Interviewer: What is the target here?

Designer: It is a DUF6415 family natural product biosynthesis protein from Streptomyces, and the sequence may be only one domain of it. The binder is an antibody Fv, with a heavy chain, HC, and a light chain, LC.

Interviewer: Here are the sequences we start from, with residues numbered sequentially along each chain.
Target: MQDVAIALGLADMAPTGPTTRDVITRLRAHIEASLDGADRFVLTVPRTAHRRYIVSETIQHARSLIAAPVDQGDPAARLRLLAKAADHLSQYAQAYSIRRDGL
Starting binder: VH: EVQLVESGGGLVQPGGSLRLSCAASGFTISSYAMHWVRQAPGKGLEWVAATRPRRGDTTYADSVKGRFTISADTSKNTAYLQMNSLRAEDTAVYYCARFGSFPNFGLNYWGQGTLVTVSS VL: DIQMTQSPSSLSASVGDRVTITCRASQSIDGDLAWYQQKPGKAPKLLIYSASSLQSGVPSRFSGSRSGTDFTLTISSLQPEDFATYYCQQSYDILTFGQGTKVEIK

Predicted complex (target, then binder):
Amino acid sequence: MQDVAIALGLADMAPTGPTTRDVITRLRAHIEASLDGADRFVLTVPRTAHRRYIVSETIQHARSLIAAPVDQGDPAARLRLLAKAADHLSQYAQAYSIRRDGL
Amino acid sequence: EVQLVESGGGLVQPGGSLRLSCAASGFTISSYAMHWVRQAPGKGLEWVAATRPRRGDTTYADSVKGRFTISADTSKNTAYLQMNSLRAEDTAVYYCARFGSFPNFGLNYWGQGTLVTVSS
Amino acid sequence: DIQMTQSPSSLSASVGDRVTITCRASQSIDGDLAWYQQKPGKAPKLLIYSASSLQSGVPSRFSGSRSGTDFTLTISSLQPEDFATYYCQQSYDILTFGQGTKVEIK
């Protein structure tokens, strides 16, 4: 959550250097930590809901983002995509935890 | 350049059938969710159906379930809407549209539309 | 189905005015909302996706915002080419559109 805000701020400032690399690394770790819960969340979404397509596509692209080399592409665009992916996946994983716990 | 071109519209009697085509160019339809959206004369937009051709998933609005079938032929890069048991209220311009992929989740490309008129 | 209640149904405004159009969802849709512009005789054009993200090539005078289940499209300074009908659309369940808002230039 805090790293998402940092990434969006950095993306506006033509980011380079160790700080940008550190934020990218932390966002990748957030995505990795959320993948299992997000995958399980997809299964709770009805097959007929268009949201299932959106969630599935987001997870698939998040996997692609963390598989790519850290220095590939425009750093600002990469920070924005990683931030969006991390934010969405954490919300999916949290939504699954809430449903599993009966809330 | 991305293009979608609808065809197959026309005049048909109630109870009749019609098949619409949406020829895509500039992208591969198997990579996207493809949609049909219709607009009755002077009215708003109404979503009709969607498919993701690679997965074969389909969804339909309640107003067309059991009467319309969305499909795709990936070898022709074309989506289809088979419309059976047509009714006067199905009269509309039918648009084909592509739903974007992450992060751009919206109907980002549309065809010009094809008119379907259901009249006795 | 998720109902999208769009208001107003129509409005008239002058060039340079700030225009605000709202949509309310009948249940939570997260941020799965898009805004479209449609001019007479043309296909709709995507303006805003994911509630607040501006589509490429769309002028910055257009913006979207969300407060719970209430969504707003704002045109900060209305231009003559903004005469059109505007639609919101949710993609949380099946897709449903609002009924549209016709914007007329005085």
Which part of the target does the binder cover?

Designer: Mostly helical surface. One stretch carries H50, R51, Y53, I54, E57, T58, Q60 and H61, with R47, T48 and A49 in the loop just before it. L81, K84, A85 and H88 form a second patch, and R99 lies nearby. So the site mixes positive charge, histidines and greasy spots, with E57 as its one acid. In the starting model, HC lies along Y53, I54 and the second patch, while LC gathers around H50 and R51. Both the complexes and the judgments on binding are computed, and nothing here is a laboratory measurement.

Interviewer: The first mutant is HC F105->W, in CDR-H3. One aromatic replaces another. What happens?

Designer: It is expected to be a much weaker binder, so the starting design stays the best design so far. F105 packs against target I54 and E57. With tryptophan, the model finds no placement it trusts, so the new contacts can't be read. My inference is that the larger ring system doesn't suit the space phenylalanine fills.

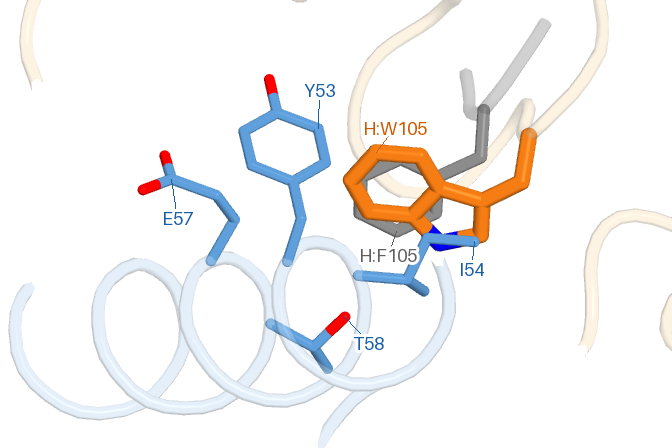
HC F105->W, with the old side chain in gray, the new one in orange and target residues Y53, I54, E57 and T58 in blue. Here and below, any dashes link polar atoms that lie close in one sampled model; the discussion ignores those that don't recur across predictions.

Interviewer: Next, HC G100->F, also in CDR-H3. Glycine has no side chain, and phenylalanine has a big one.

Designer: The calculation strongly disfavors it, and G100 stays. The glycine only grazes target Y53, so little direct contact is at stake. The mutant's interface can't be modelled with confidence. Perhaps the loop has no room for a bulky ring here, though the contacts alone don't prove that.

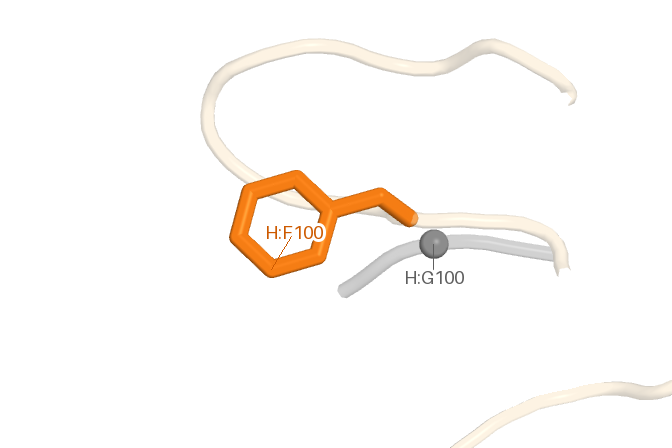
HC G100->F, where no target residue is close enough to be drawn.

Interviewer: HC F99->R, again in CDR-H3, swaps an aromatic for a positive charge. How does it fare?

Designer: Badly: a much weaker binder is predicted, and F99 is kept. That phenylalanine packs on target H50, Y53 and I54. No reliable arrangement emerges for the arginine. A likely reason is charge, since the target already has R47 and R51 in this neighborhood, and another positive group gains little there.

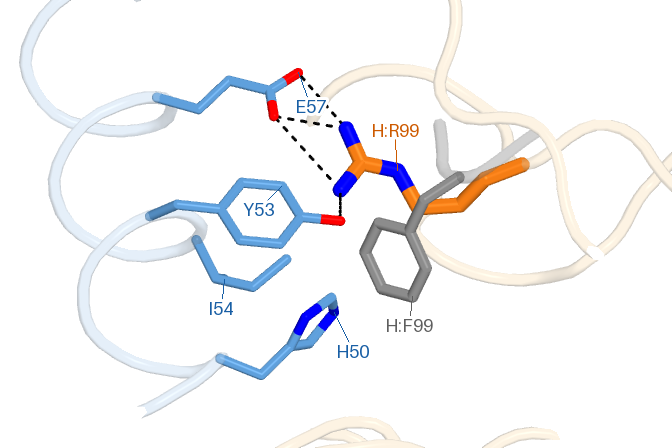
HC F99->R, drawn with target residues H50, Y53, I54 and E57.

Interviewer: Now the light chain. LC Y92->F, in CDR-L3, removes only a hydroxyl.

Designer: Small as the change is, the mutant is expected to bind far more weakly, and it is dropped. Y92 packs on target R51 and hydrogen-bonds to it, through its backbone and through a further bond. The phenylalanine version has no trustworthy pose. Losing a polar group beside an arginine may be part of the reason.

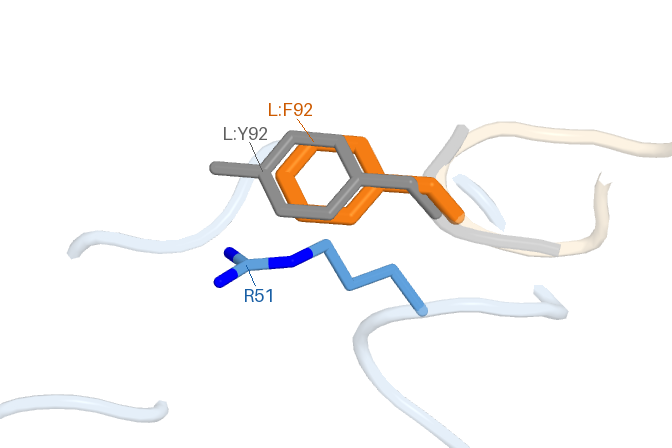
LC Y92->F beside target residue R51.

Interviewer: LC L95->F, in the same loop, puts a ring where there was a branched aliphatic chain.

Designer: This one is strongly disfavored by the calculation, so L95 remains. The leucine packs on target H50. For phenylalanine, the predicted interface is too uncertain to interpret. Both side chains are greasy, so size and shape are the likelier problem.

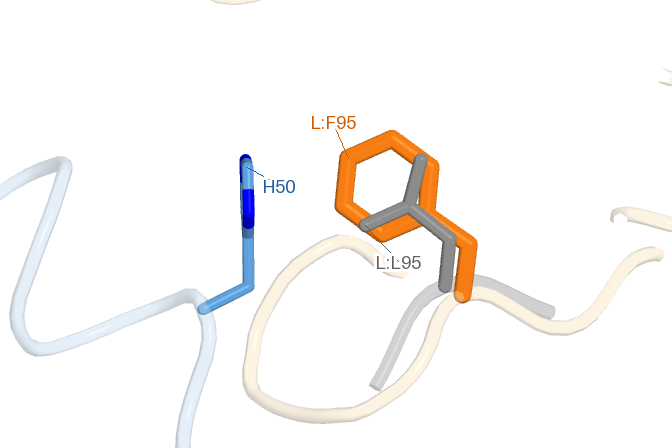
LC L95->F beside target residue H50.

Interviewer: LC D32->E, in CDR-L1, keeps the negative charge and lengthens the side chain.

Designer: A weaker binder is expected, though the drop is less severe than for the mutants so far. D32 makes only slight contact with target R51 and I54, and the glutamate has no dependable position in the model. The contacts don't explain the result. The best design so far is still the starting one.

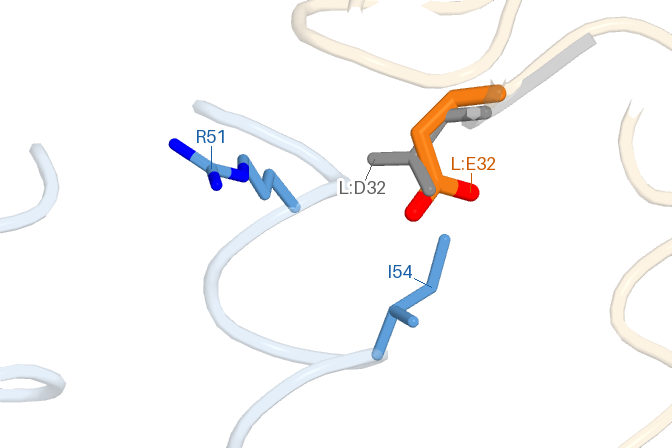
LC D32->E, drawn with target residues R51 and I54.

Interviewer: Back to HC G100, this time G100->V. Valine is much smaller than phenylalanine.

Designer: It is still predicted to be a much weaker binder, and the glycine stays. Again, no confident interface forms. Since both a large ring and a compact branched chain fail here, the position seems to need the smallness or flexibility of glycine itself.

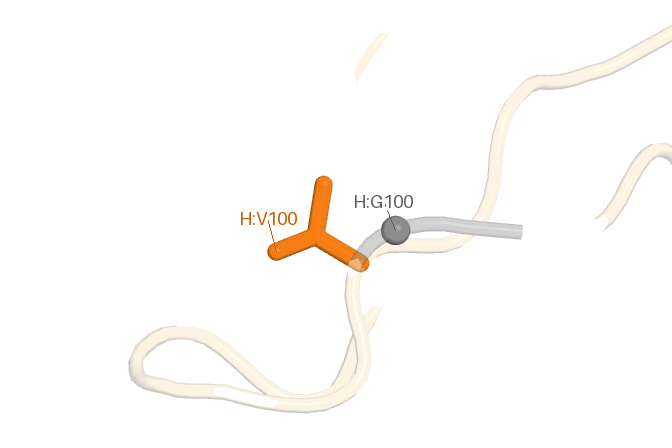
HC G100->V, where no target residue is close enough to be drawn.

Interviewer: HC R52->Y, in CDR-H2, trades a positive charge for an aromatic ring with a hydroxyl. R52 packs on target Y53 at the start. What does the swap do?

Designer: The calculation favors it, so Y52 is carried forward. The tyrosine still packs on Y53, and it adds packing and a hydrogen bond to target H50. Nearby, HC P53 now packs on Y53, and HC R54 pairs with E57 in a salt bridge and hydrogen-bonds to Q60. HC H35 loses its hydrogen bond to H50. Plausibly, a side chain both aromatic and polar suits a spot between a histidine and a tyrosine.

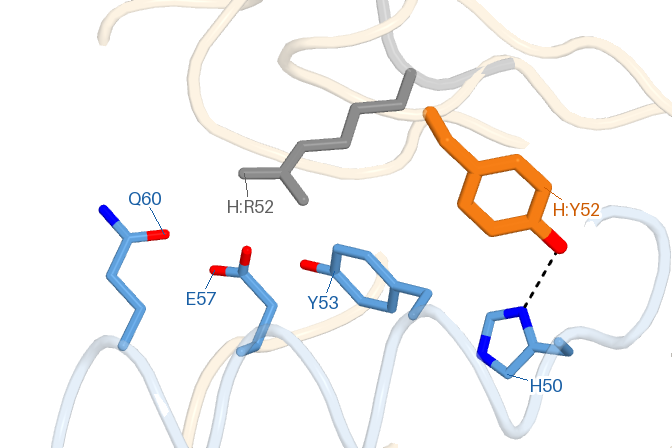
HC R52->Y, drawn with target residues H50, Y53, E57 and Q60.

Interviewer: On that background comes HC F102->Q, in CDR-H3, a polar chain for a greasy ring.

Designer: The mutant is expected to be a weaker binder, and F102 stays. The phenylalanine packs on target T58, H61, K84 and A85, whereas glutamine keeps only H61. HC P103 also loses its packing on L81. The simplest reading is that a polar side chain gives up greasy contact that this patch rewards.

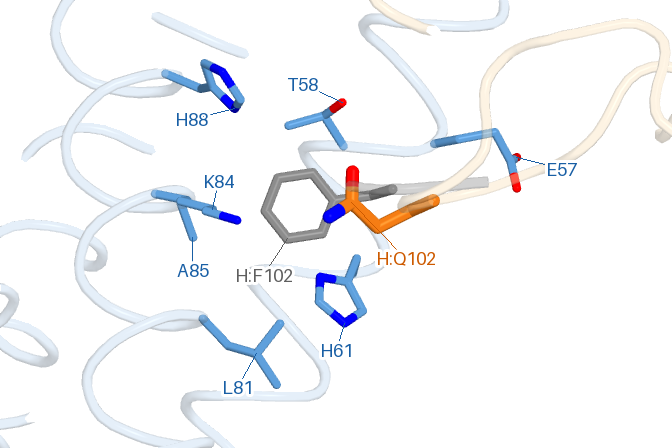
HC F102->Q, drawn with target residues E57, T58, H61, L81, K84, A85 and H88.

Interviewer: LC Y92 returns as Y92->T. The ring goes, but a hydroxyl remains.

Designer: The prediction barely moves: binding is expected to be about the same, so the change isn't adopted. T92 still packs on target R51 and hydrogen-bonds to it, and its backbone now reaches H50 as well. Elsewhere, the LC I29 backbone bonds to R51 and LC D32 forms a salt bridge with it. Compared with the phenylalanine mutant, this hints that a hydroxyl matters more than a ring, although the two were tried on different backgrounds.

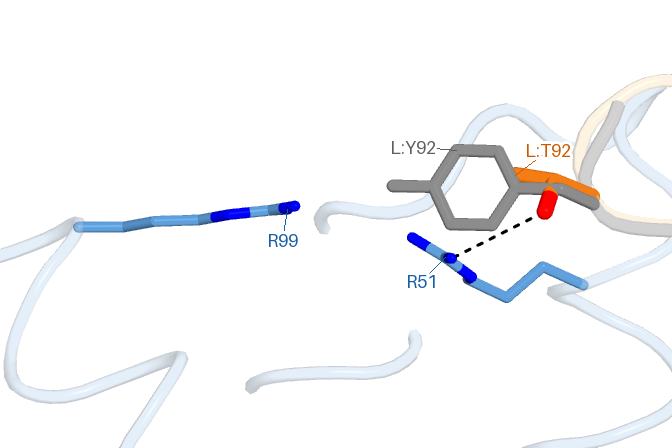
LC Y92->T, drawn with target residues R51 and R99.

Interviewer: LC D93->E, in CDR-L3, is another acid one step longer.

Designer: It is disfavored by the calculation, and D93 is retained. The listed contact is the same before and after, a hydrogen bond between the backbone at 93 and that of target H50. So the contacts don't account for the loss; the extra length is the only obvious suspect.

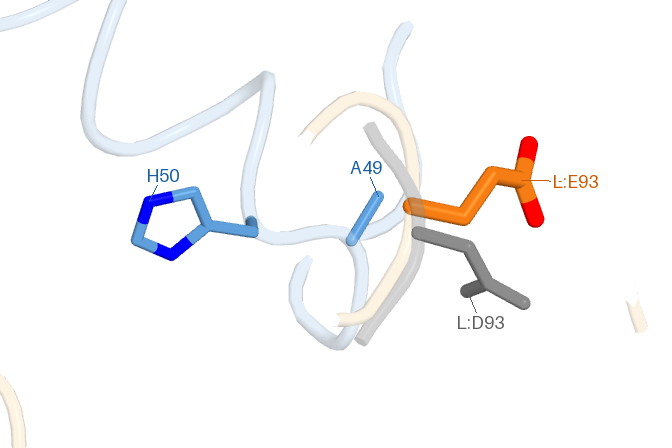
LC D93->E, drawn with target residues A49 and H50.

Interviewer: LC S91->D places a negative charge in the same loop, close to a histidine.

Designer: A much weaker binder is predicted, and S91 is kept. The serine packs on target H50, while the aspartate mutant yields no pose worth trusting. An acid might seem welcome near so much positive charge, so simple charge matching doesn't explain this, and neither do the contacts.

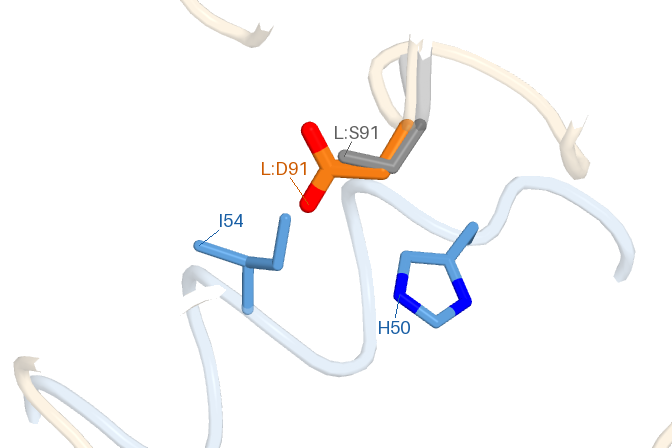
LC S91->D laid onto the earlier design's pose, with target residues H50 and I54.

Interviewer: HC Y52, now part of the best design so far, is changed again: Y52->N. It stays polar but loses the ring.

Designer: That is strongly disfavored, so the tyrosine stays. Y52 packs on target H50 and Y53 and hydrogen-bonds to H50. With asparagine, the model can't settle the interface. Polarity alone is apparently not enough, and the missing aromatic surface is a reasonable suspect.

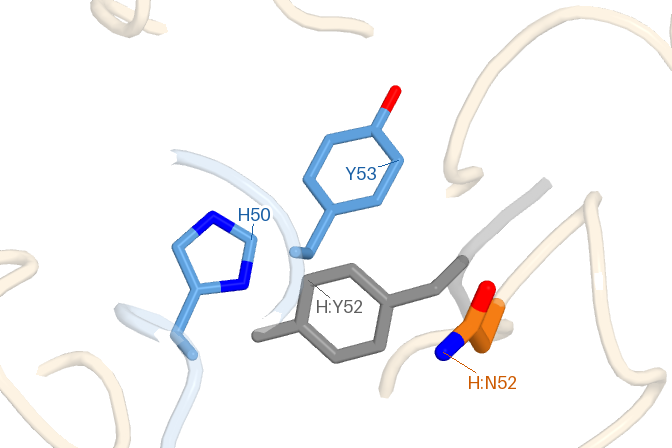
HC Y52->N, drawn with target residues H50 and Y53.

Interviewer: Next door, HC P53->F offers a ring to target Y53 in place of a proline.

Designer: Much weaker binding is expected, and P53 remains. The proline packs on Y53, but the phenylalanine finds no lasting contact with the target. HC R54 gains packing on Q60, which doesn't make up for it. The larger, differently shaped side chain seems poorly suited to this place.

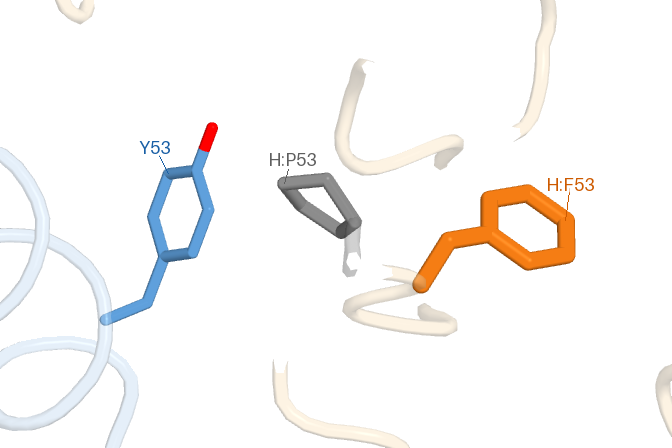
HC P53->F beside target residue Y53.

Interviewer: HC T59->L, also in CDR-H2, makes a small polar side chain larger and greasier.

Designer: The mutant is expected to be a stronger binder, so L59 joins Y52 in the best design so far. T59 packs on target T48; L59 does too, and it also reaches H50. HC R54 loses its hydrogen bond to Q60, apparently an affordable cost. The extra greasy surface is the likely benefit.

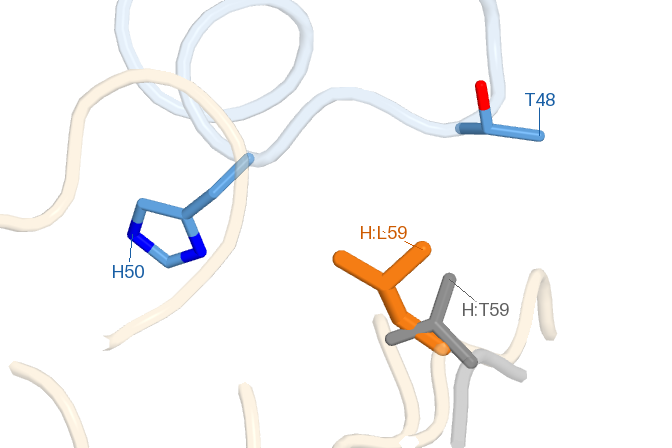
HC T59->L, drawn with target residues T48 and H50.

Interviewer: HC Y52->F, on this newer background, keeps the ring and drops the hydroxyl.

Designer: The calculation turns sharply against it, and Y52 is kept. The tyrosine's packing on target H50 and Y53 and its hydrogen bond to H50 give way to an interface the model can't place. Asparagine lacks the ring and phenylalanine lacks the hydroxyl, so the position probably needs both.

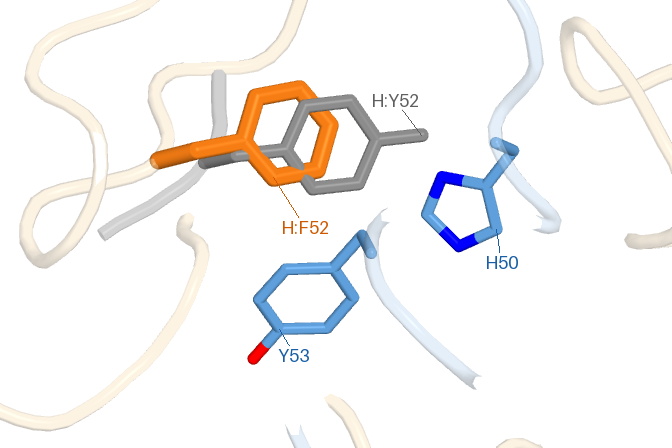
HC Y52->F, drawn with target residues H50 and Y53.

Interviewer: HC F99 was tried as arginine earlier. Now it is F99->E, the opposite charge.

Designer: This mutant is favored, and E99 is carried forward with Y52 and L59. F99 packs on target H50, Y53 and I54. The glutamate gives up I54, keeps packing on Y53 and gains a hydrogen bond to H50, while HC F105 now packs on Y53 too. A negative group probably suits this mostly positive neighborhood better than the arginine did, with the caution that the backgrounds differ.

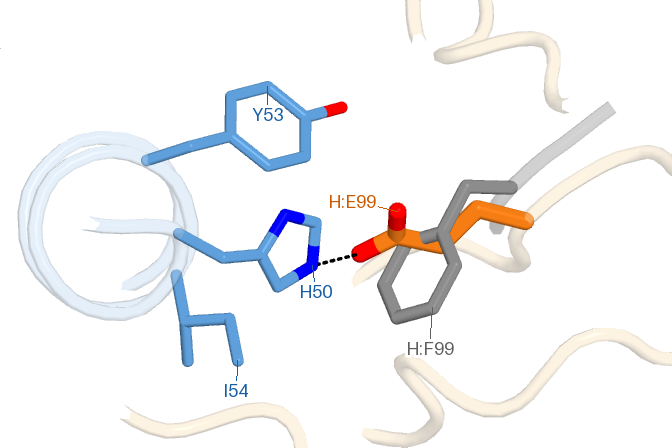
HC F99->E, drawn with target residues H50, Y53 and I54.

Interviewer: Where does that leave the best design overall?

Designer: It is the one carrying all three heavy-chain changes, R52->Y, T59->L and F99->E. Together they are predicted to make a far stronger binder than the start, with a confidently modelled interface.
Best design: VH: EVQLVESGGGLVQPGGSLRLSCAASGFTISSYAMHWVRQAPGKGLEWVAATYPRRGDTLYADSVKGRFTISADTSKNTAYLQMNSLRAEDTAVYYCAREGSFPNFGLNYWGQGTLVTVSS VL: DIQMTQSPSSLSASVGDRVTITCRASQSIDGDLAWYQQKPGKAPKLLIYSASSLQSGVPSRFSGSRSGTDFTLTISSLQPEDFATYYCQQSYDILTFGQGTKVEIK

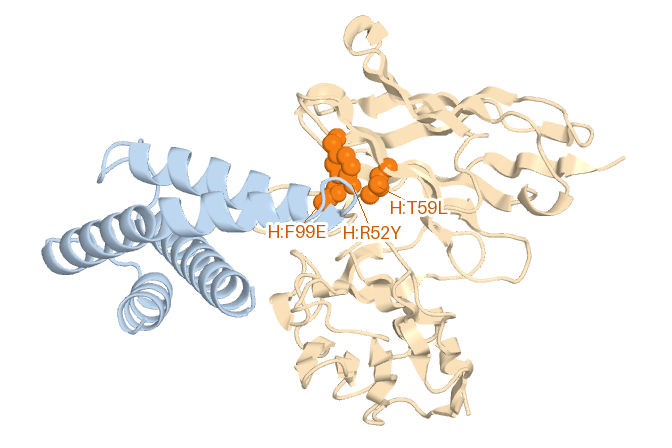
The whole complex, with the target in pale blue, the binder in pale orange and the changed side chains as orange spheres.

Interviewer: So what does this target want from a binder?

Designer: Around target H50 and Y53, the predictions favor HC tyrosine at 52, proline at 53 and glutamate at 99. Position 52 seems to need both ring and hydroxyl, and position 99 takes an acid but not a positive charge. A greasy leucine at HC 59 suits T48.

Over the second patch, keep HC F102 greasy; in the best design it covers T58, H61, L81, K84, A85 and H88, helped by P103. HC F105 fits against Y53, I54 and E57, where the larger tryptophan fails. HC G100 should stay glycine.

Target R51 wants acids and polar contact from LC: D30 and D32 both form salt bridges with it in the best design. Y92 or threonine is tolerated at 92, but phenylalanine isn't. Around H50, the predictions favor leaving S91, D93 and L95 alone, even though the contacts don't fully say why.

What to avoid is extra bulk in snug places, and added positive charge near R47 and R51. HC R54 earns its place by pairing with E57, but HC R55 sits close to R47 with the same charge, a weak point that remains. All of this is what the predictions favor, and whether the design really binds is unknown.